Client: The target is a filamentous hemagglutinin N-terminal domain-containing protein from Xanthomonas.

Target sequence: MHATIHTATSPRTLPLRHCPLAVALAAALMTMPVSGLAQVAANQLPTGGSIAGGTGTINAVNGSSRTVDQTSSRMALTWSAFDIGSSATMIFNQPSASSVVLNLVQSGNPTQIYGNINANGQVFLLTATAY

Starting nanobody, numbered sequentially: QVQLQESGGGLVQPGGSLRLSCAASGTTISVSGMGWYRQAPGKERELVASISWLGRTKYAESVEGRFTISRDNVKNTLYLQMNSLKPEDTAMYYCRDLFFESWGQGTQVTVSS

Predicted starting complex, target first:
């Protein structure tokens, strides 16, 4: 099982030494036909977040957005799911452009991102599923 | 603040075994890659073994088959089992959190011949 690294709306990527890093911007939005399968609600935002290292706050959903306020230069978060609906925005407020947040998604399902991720630093998304 | 504390080093005869431990605080080691590095006198610090957040391991060619990296997520502790030790393995061994880029203070391993 390969770790899949996704980056979105970040001016920089953080390479790992001696590991093949798949750096992908997840800012591409796809509209999908309505079906009875794999549909993500338009206002869906990541759920089950917890701070695993570093300092900051995972704020409650406010309208169609959720904001993470990062205070340390590097922060690691775990999530139960990281699906983002087409009308939703995930916001990472980071101390600087060189700040890094690592988001580990513990869901066994592919993460589906149809909405926006806004950040002023580097955002990494790691999933157990290679898709 | 990430803190890493190594232990388990010592003096051992060639062919012997040691088990190093690295207790971590301020981070959850299961979400970060971890590594063991070593530095012999007059040499640069080199990677010995690493374990990814998914549990995948890598080893330096010189230790493969003799050393085993592992972790205990309940105790938040990284291990290095070192078997069939050689004088060339003599070094200061360091634990590293690869995401936070933090180092421990090291534990000395000396293999006398």
């Amino acid at each position: 099982m390969h770790a899949t690294i996704h980056t979105a709306t970040s001016p920089r990527t953080l390479p790992l030494r001696h590991c093949p890093l798949a750096v992908a911007l997840a800012a591409a939005l796809m509209t999908m036909p309505v079906s009875g399968l794999a549909q993500v609600a338009a206002n869906q935002l990541p759920t089950g977040g917890s701070i695993a290292g570093g300092t900051g706050t995972i704020n409650a959903v406010n309208g169609s957005s959720r904001t993470v306020d990062q205070t340390s230069s590097r922060m690691a978060l775990t999530w139960s799911a990281f699906d983002i609906g087409s009308s939703a925005t995930m916001i990472f407020n980071q101390p600087s452009a060189s700040s890094v947040v690592l988001n580990l998604v513990q869901s066994g399902n592919p993460t589906q991102i149809y909405g926006n991720i806004n950040a002023n630093g580097q955002v990494f998304l790691l999933t157990a599923t290679a898709y | 603040q990430v803190q890493l504390q190594e232990s388990g080093g010592g003096l051992v005869q060639p062919g012997g075994s040691l088990r190093l431990s690295c207790a971590a605080s301020g981070t959850t080691i299961s979400v970060s890659g971890m590594g063991w590095y070593r530095q012999a006198p007059g040499k640069e610090r080199e990677l010995v073994a690493s374990i990814s957040w998914l549990g995948r391991t890598k080893y330096a060619e010189s230790v493969e088959g003799r050393f085993t990296i592992s972790r205990d997520n309940v105790k938040n502790t990284l291990y290095l089992q070192m078997n069939s030790l050689k004088p060339e393995d003599t070094a200061m061994y360091y634990c590293r959190d690869l995401f936070f880029e933090s180092w421990g203070q090291g534990t000395q391993v000396t293999v006398s011949s």

Consultant: All structures and binding effects here are computed predictions, not experimental findings.

Client: In the binder's CDR3, Phe99 packs against target Arg74, Met75, Val100 and Leu102, and its backbone hydrogen-bonds to Arg74. Does phenylalanine 99 to glycine improve binding?

Consultant: No, predicted binding falls sharply, and the mutant has no reliable pose. Removing the ring probably leaves a largely hydrophobic patch uncovered, and glycine may also loosen the loop.

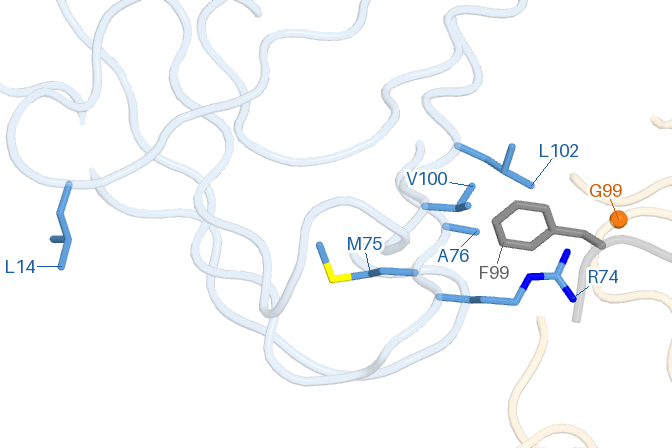
Phenylalanine 99 to glycine near target Arg74, Met75 and Leu102, with the old side chain gray, the new residue orange and the target blue. Here and below, any dashes link polar atoms that lie close in one sampled model; the discussion ignores those that don't recur across predictions.

Client: Say we combine arginine 56 to tryptophan with phenylalanine 99 to methionine. Arg56, in CDR2, only grazes target Met1 and His2. Gain, loss or no real change?

Consultant: A large predicted loss, with no convincing pose. Flexible methionine may be a poor stand-in for a flat ring, but the two substitutions cannot be separated.

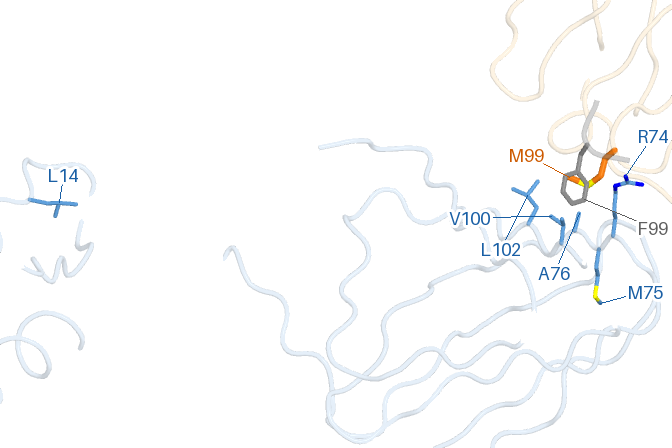
Phenylalanine 99 to methionine near target Arg74, Met75, Val100 and Leu102.

Client: The binder's Phe100 rests on target Gly53, Gly54, Arg74, Met75 and Ala76. Is binding better with phenylalanine 99 to alanine plus phenylalanine 100 to asparagine?

Consultant: No, it is predicted to be far worse, and placement becomes uncertain. Losing both rings likely removes much of the buried surface, though each one's share is unknown.

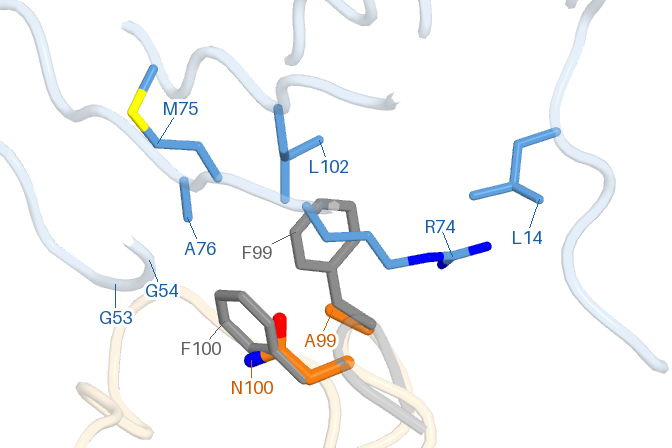
Phenylalanine 99 to alanine and phenylalanine 100 to asparagine, overlaid on the earlier pose near target Gly53, Arg74 and Met75.

Client: Gly26 in CDR1 brushes target Gly53 and Gly54, while Lys58 in CDR2 has no stable contact. Compared with the parent sequence, does glycine 26 to asparagine with lysine 58 to arginine improve binding?

Consultant: No, predicted binding is on a par. Neither new residue holds on to the target, which may explain it. Elsewhere, binder Thr28 gains packing on target Ala52, and binder Trp53 loses it on target Ala3.

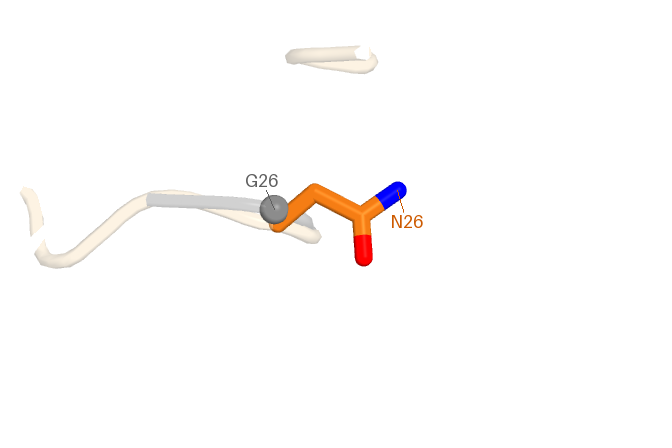
Glycine 26 to asparagine, with no target residue close enough to draw.

Client: Quick question: does arginine 56 to threonine, at that light contact with target Met1 and His2, help binding?

Consultant: No, predicted binding stays about the same. Threonine makes no lasting contact, suggesting that the arginine contributes little.

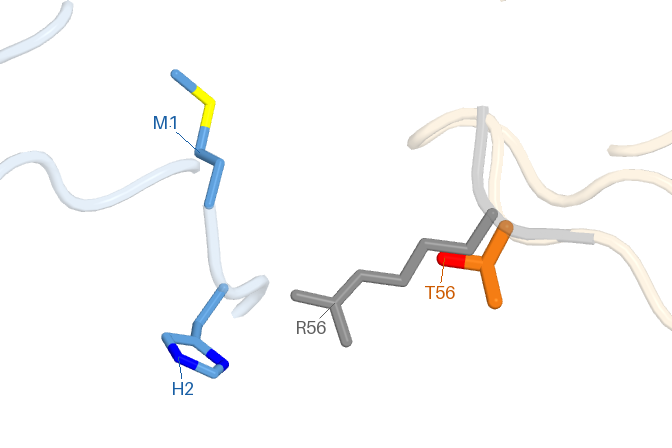
Arginine 56 to threonine near target Met1 and His2.

Client: Say we make arginine 56 to lysine at the same spot. Gain, loss or no real change?

Consultant: No real change is predicted. Lysine keeps the positive charge but has no consistent contact, so charge here seems unimportant.

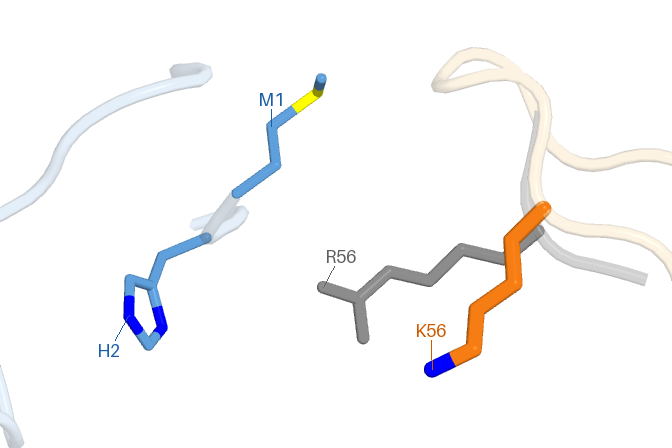
Arginine 56 to lysine near target Met1 and His2.

Client: Val31 in CDR1 packs against target Ala52 and Leu104. Does the binder do better with valine 31 to asparagine plus phenylalanine 99 to tyrosine?

Consultant: No, it is predicted to bind worse, without a dependable pose. Both substitutions bring polar groups to mostly nonpolar surfaces, so either could be responsible.

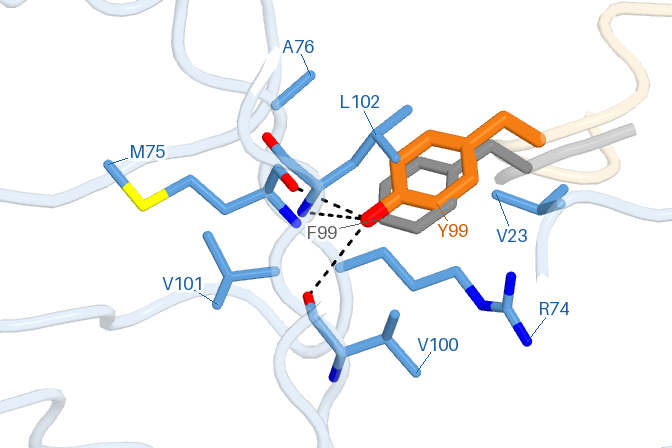
Phenylalanine 99 to tyrosine near target Arg74, Met75, Val100 and Leu102.

Client: Against the parent sequence, does phenylalanine 99 to threonine, on the patch around target Val100 and Leu102, improve binding?

Consultant: No, predicted binding declines steeply, and no clear pose emerges. Threonine is probably too short and polar to cover what the ring covers.

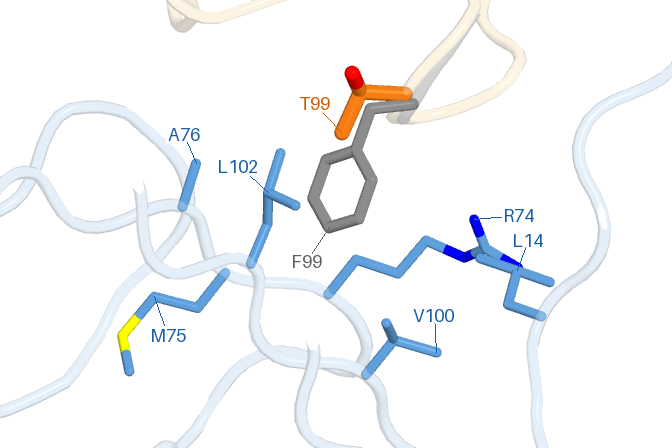
Phenylalanine 99 to threonine, overlaid on the earlier pose near target Arg74, Val100 and Leu102.

Client: On that same patch, does phenylalanine 99 to leucine make binding better?

Consultant: No, modelled binding is much weaker, again with uncertain placement. Hydrophobicity alone appears insufficient: branched leucine lacks the ring's reach and flat face.

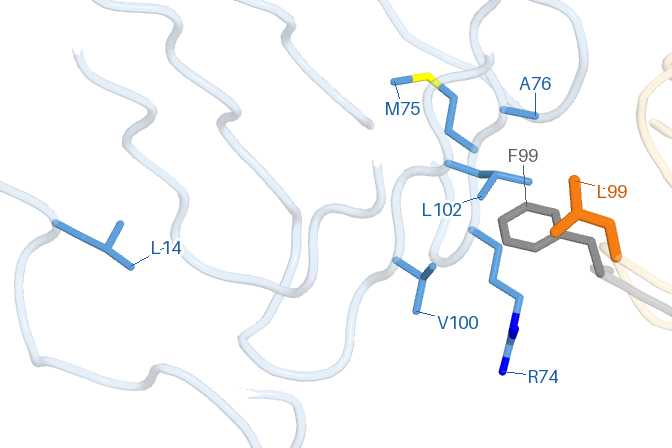
Leucine in place of phenylalanine 99, near target Met75, Val100 and Leu102.

Client: Say we put arginine 56 to isoleucine beside target Met1 and His2. Gain, loss or no real change?

Consultant: No real change in predicted binding. Isoleucine just brushes Met1, and binder Val31 picks up packing on target Thr78. With polar, charged and nonpolar replacements faring alike, position 56 looks peripheral.

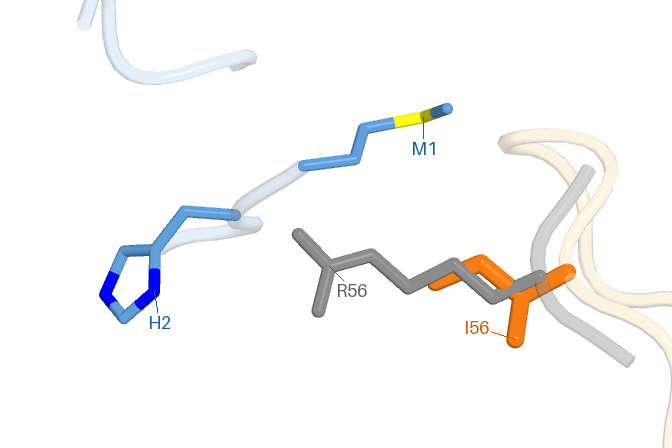
Arginine 56 to isoleucine near target Met1 and His2.

Client: In CDR1, Thr28 forms a backbone-to-backbone hydrogen bond with target Ala52, and Ser30 grazes target Leu104. Is binding better with threonine 28 to aspartate plus serine 30 to histidine?

Consultant: Yes, it is predicted to be better, and this mutant becomes the parent sequence. Asp28 keeps the hydrogen bond and also packs on Ala52, while His30 lightly touches target Thr78, Leu104 and Gln106. CDR1 may sit more snugly against the Ala52 strand, but this pair alone cannot show which substitution matters.

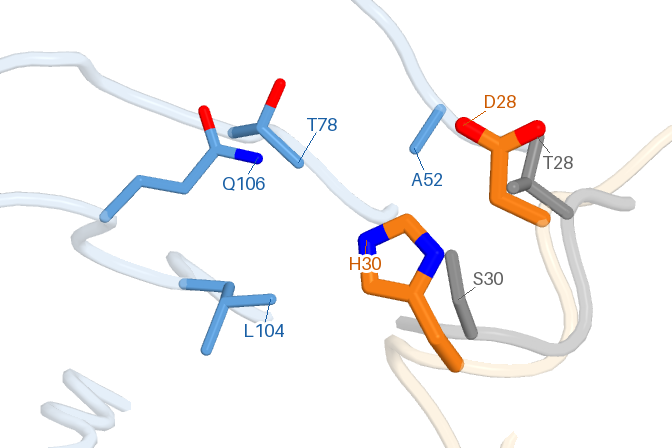
Threonine 28 to aspartate and serine 30 to histidine near target Ala52, Thr78, Leu104 and Gln106.

Client: Compared with this parent sequence, does phenylalanine 99 to tryptophan, against target Arg74, Met75, Val100 and Leu102, improve binding?

Consultant: No, predicted binding declines. Tryptophan keeps the backbone hydrogen bond to Arg74, adds a bond to Met75's backbone, and packs on target Val100, Val101, Leu102 and Phe124. However, it gives up packing on Arg74 and Met75. The larger ring seems to be accommodated, but with a poorer fit.

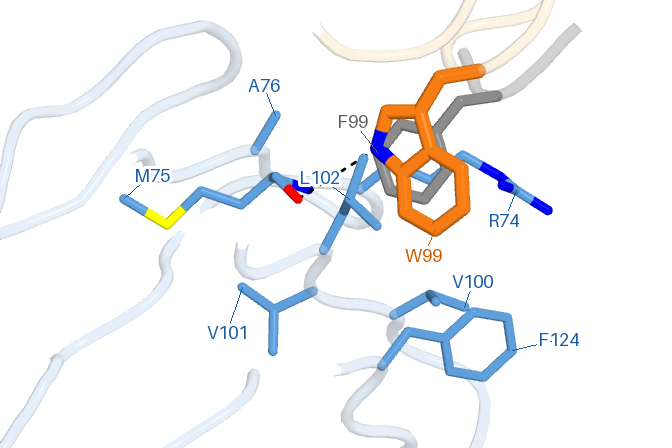
Phenylalanine 99 to tryptophan near target Arg74, Met75, Val100, Leu102 and Phe124.

Client: Does phenylalanine 99 to aspartate, where the ring meets target Arg74 and its nonpolar neighbors, strengthen binding?

Consultant: No, predicted binding drops heavily, leaving no trustworthy pose. Despite the nearby arginine, burying a charge among hydrophobic side chains is likely costly, on top of losing the ring.

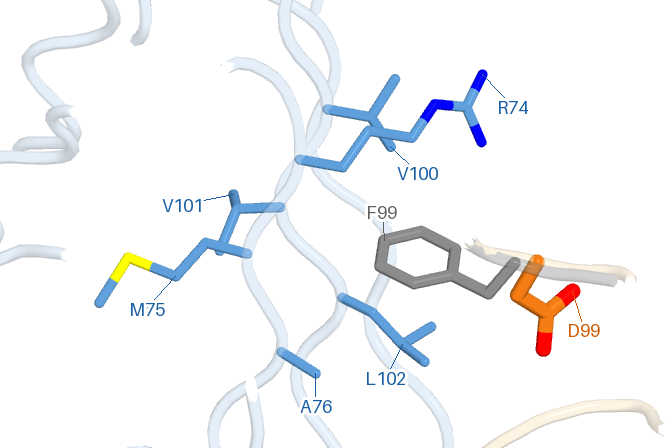
Phenylalanine 99 to aspartate, overlaid on the earlier pose near target Arg74, Val100 and Leu102.

Client: Trp53 in CDR2 now packs on target Leu104, Leu126, Thr127 and Ala128. Say we make tryptophan 53 to arginine. Gain, loss or no real change?

Consultant: A predicted gain, so it joins the parent sequence. Arg53 packs on just the two leucines, and binder Val31 gains contact with target Ala76. Arginine's long carbon stem may cover the leucines while its charge stays in water, perhaps letting CDR1 settle in.

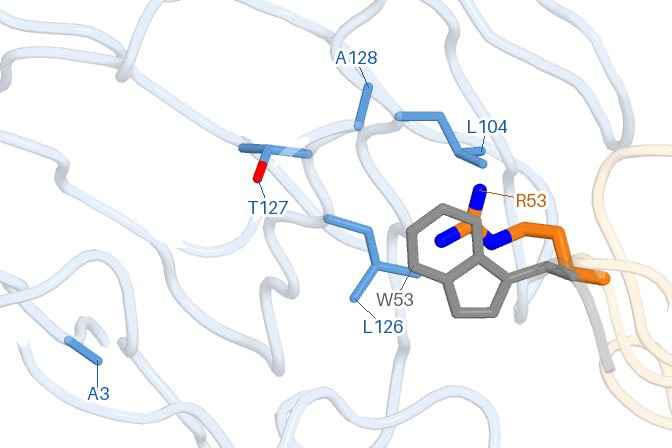
Tryptophan 53 to arginine near target Leu104, Leu126, Thr127 and Ala128.

Client: The binder's His30 has no persistent contact in this parent sequence. Is binding better with histidine 30 to serine?

Consultant: No, it is predicted to be about the same, and His30 stays. Serine makes no stable contact either. That hints that Asp28 drove the earlier gain, although position 53 has changed since.

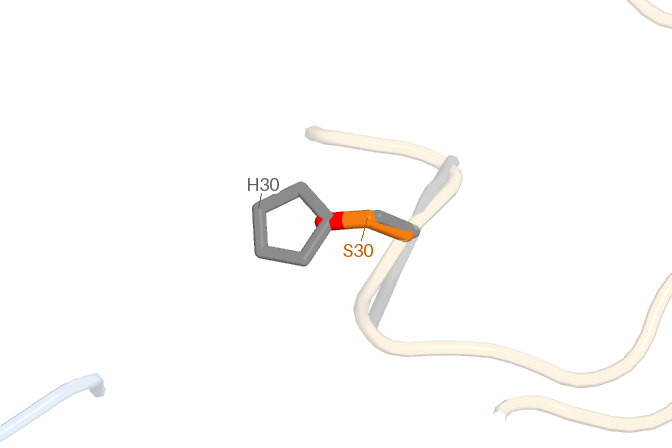
Histidine 30 to serine, with no target residue close enough to draw.

Client: Binder Arg53 lies on target Leu104 and Leu126, and binder Phe100 spans target Gly53, Gly54 and Arg74 through Ala76. Does arginine 53 to glutamine with phenylalanine 100 to glycine improve on the parent sequence?

Consultant: No, predicted binding declines greatly, and the pose is unresolved. Losing the ring is a plausible cause, but glutamine may contribute too.

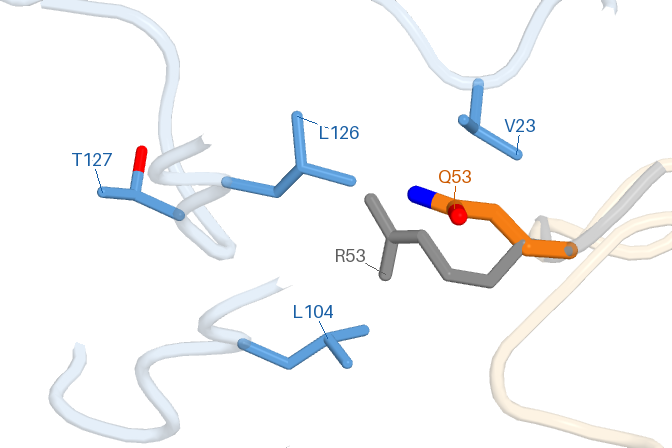
Arginine 53 to glutamine, overlaid on the earlier pose near target Leu104, Leu126 and Thr127.

Client: Gly33 in CDR1 has no regular contact with the target. Does glycine 33 to serine help binding?

Consultant: No, predicted binding stays about the same. Serine also stays off the target, so there is apparently room for it but nothing to gain.

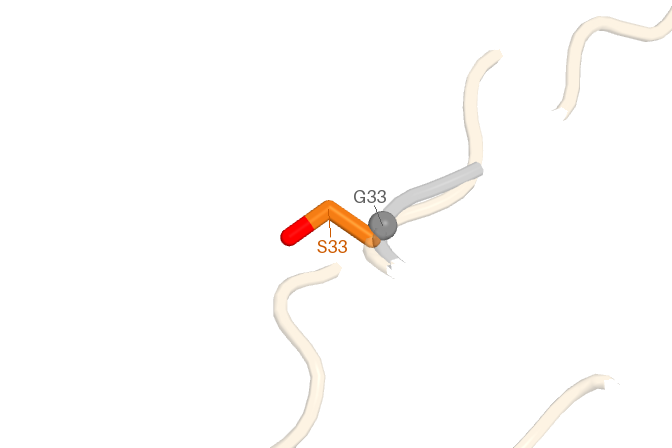
Glycine 33 to serine, with no target residue close enough to draw.

Client: Leu98 in CDR3 likewise lacks a lasting target contact. Say we make leucine 98 to aspartate. Gain, loss or no real change?

Consultant: A predicted gain, and it is carried forward. Asp98 makes no stable contact, and binder Thr27 loses a hydrogen bond to the backbone of target Ala52, so the contacts do not explain the result. An indirect effect on the loop bearing the two phenylalanines is possible.

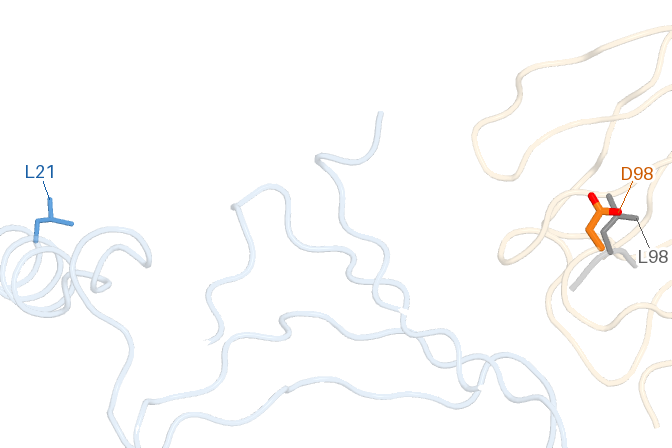
Leucine 98 to aspartate near target Leu21.

Client: Which design is best overall?

Consultant: The one combining threonine 28 to aspartate, serine 30 to histidine, tryptophan 53 to arginine and leucine 98 to aspartate. It is predicted to bind far better than the starting nanobody, with a confidently modelled interface.

Final sequence: QVQLQESGGGLVQPGGSLRLSCAASGTDIHVSGMGWYRQAPGKERELVASISRLGRTKYAESVEGRFTISRDNVKNTLYLQMNSLKPEDTAMYYCRDDFFESWGQGTQVTVSS

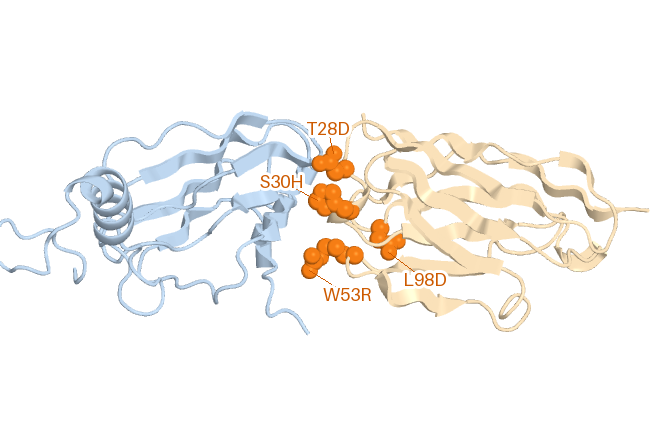
The whole final complex, with the target pale blue, the binder pale orange and side chains that differ from the start as orange spheres.

Client: What does this target want from a binder?

Consultant: The predictions favor aromatic CDR3 side chains lying across the target's strands. Binder position 99 wants phenylalanine against target Arg74, Met75, Val100 and Leu102. Binder Phe100 covers target Gly53, Gly54 and Arg74 through Ala76, and looks worth keeping, though it is never replaced alone. Binder Glu101 forms a salt bridge with target Arg74, but its importance is untested.

In CDR1, the favored design pairs the backbones of binder Gly26 and Asp28 with target Gly54 and Ala52, and sets small, nonpolar Val31 on target Ala76 and Leu104. The predictions prefer arginine to tryptophan at binder position 53, over target Leu104 and Leu126, and aspartate to leucine at binder position 98, for unclear reasons. Binder positions 30, 33, 56 and 58 show little to gain.

Above all, the predictions favor leaving Phe99 in place. Avoid small, aliphatic or charged replacements there, and even tryptophan, whose new contacts do not bring better predicted binding.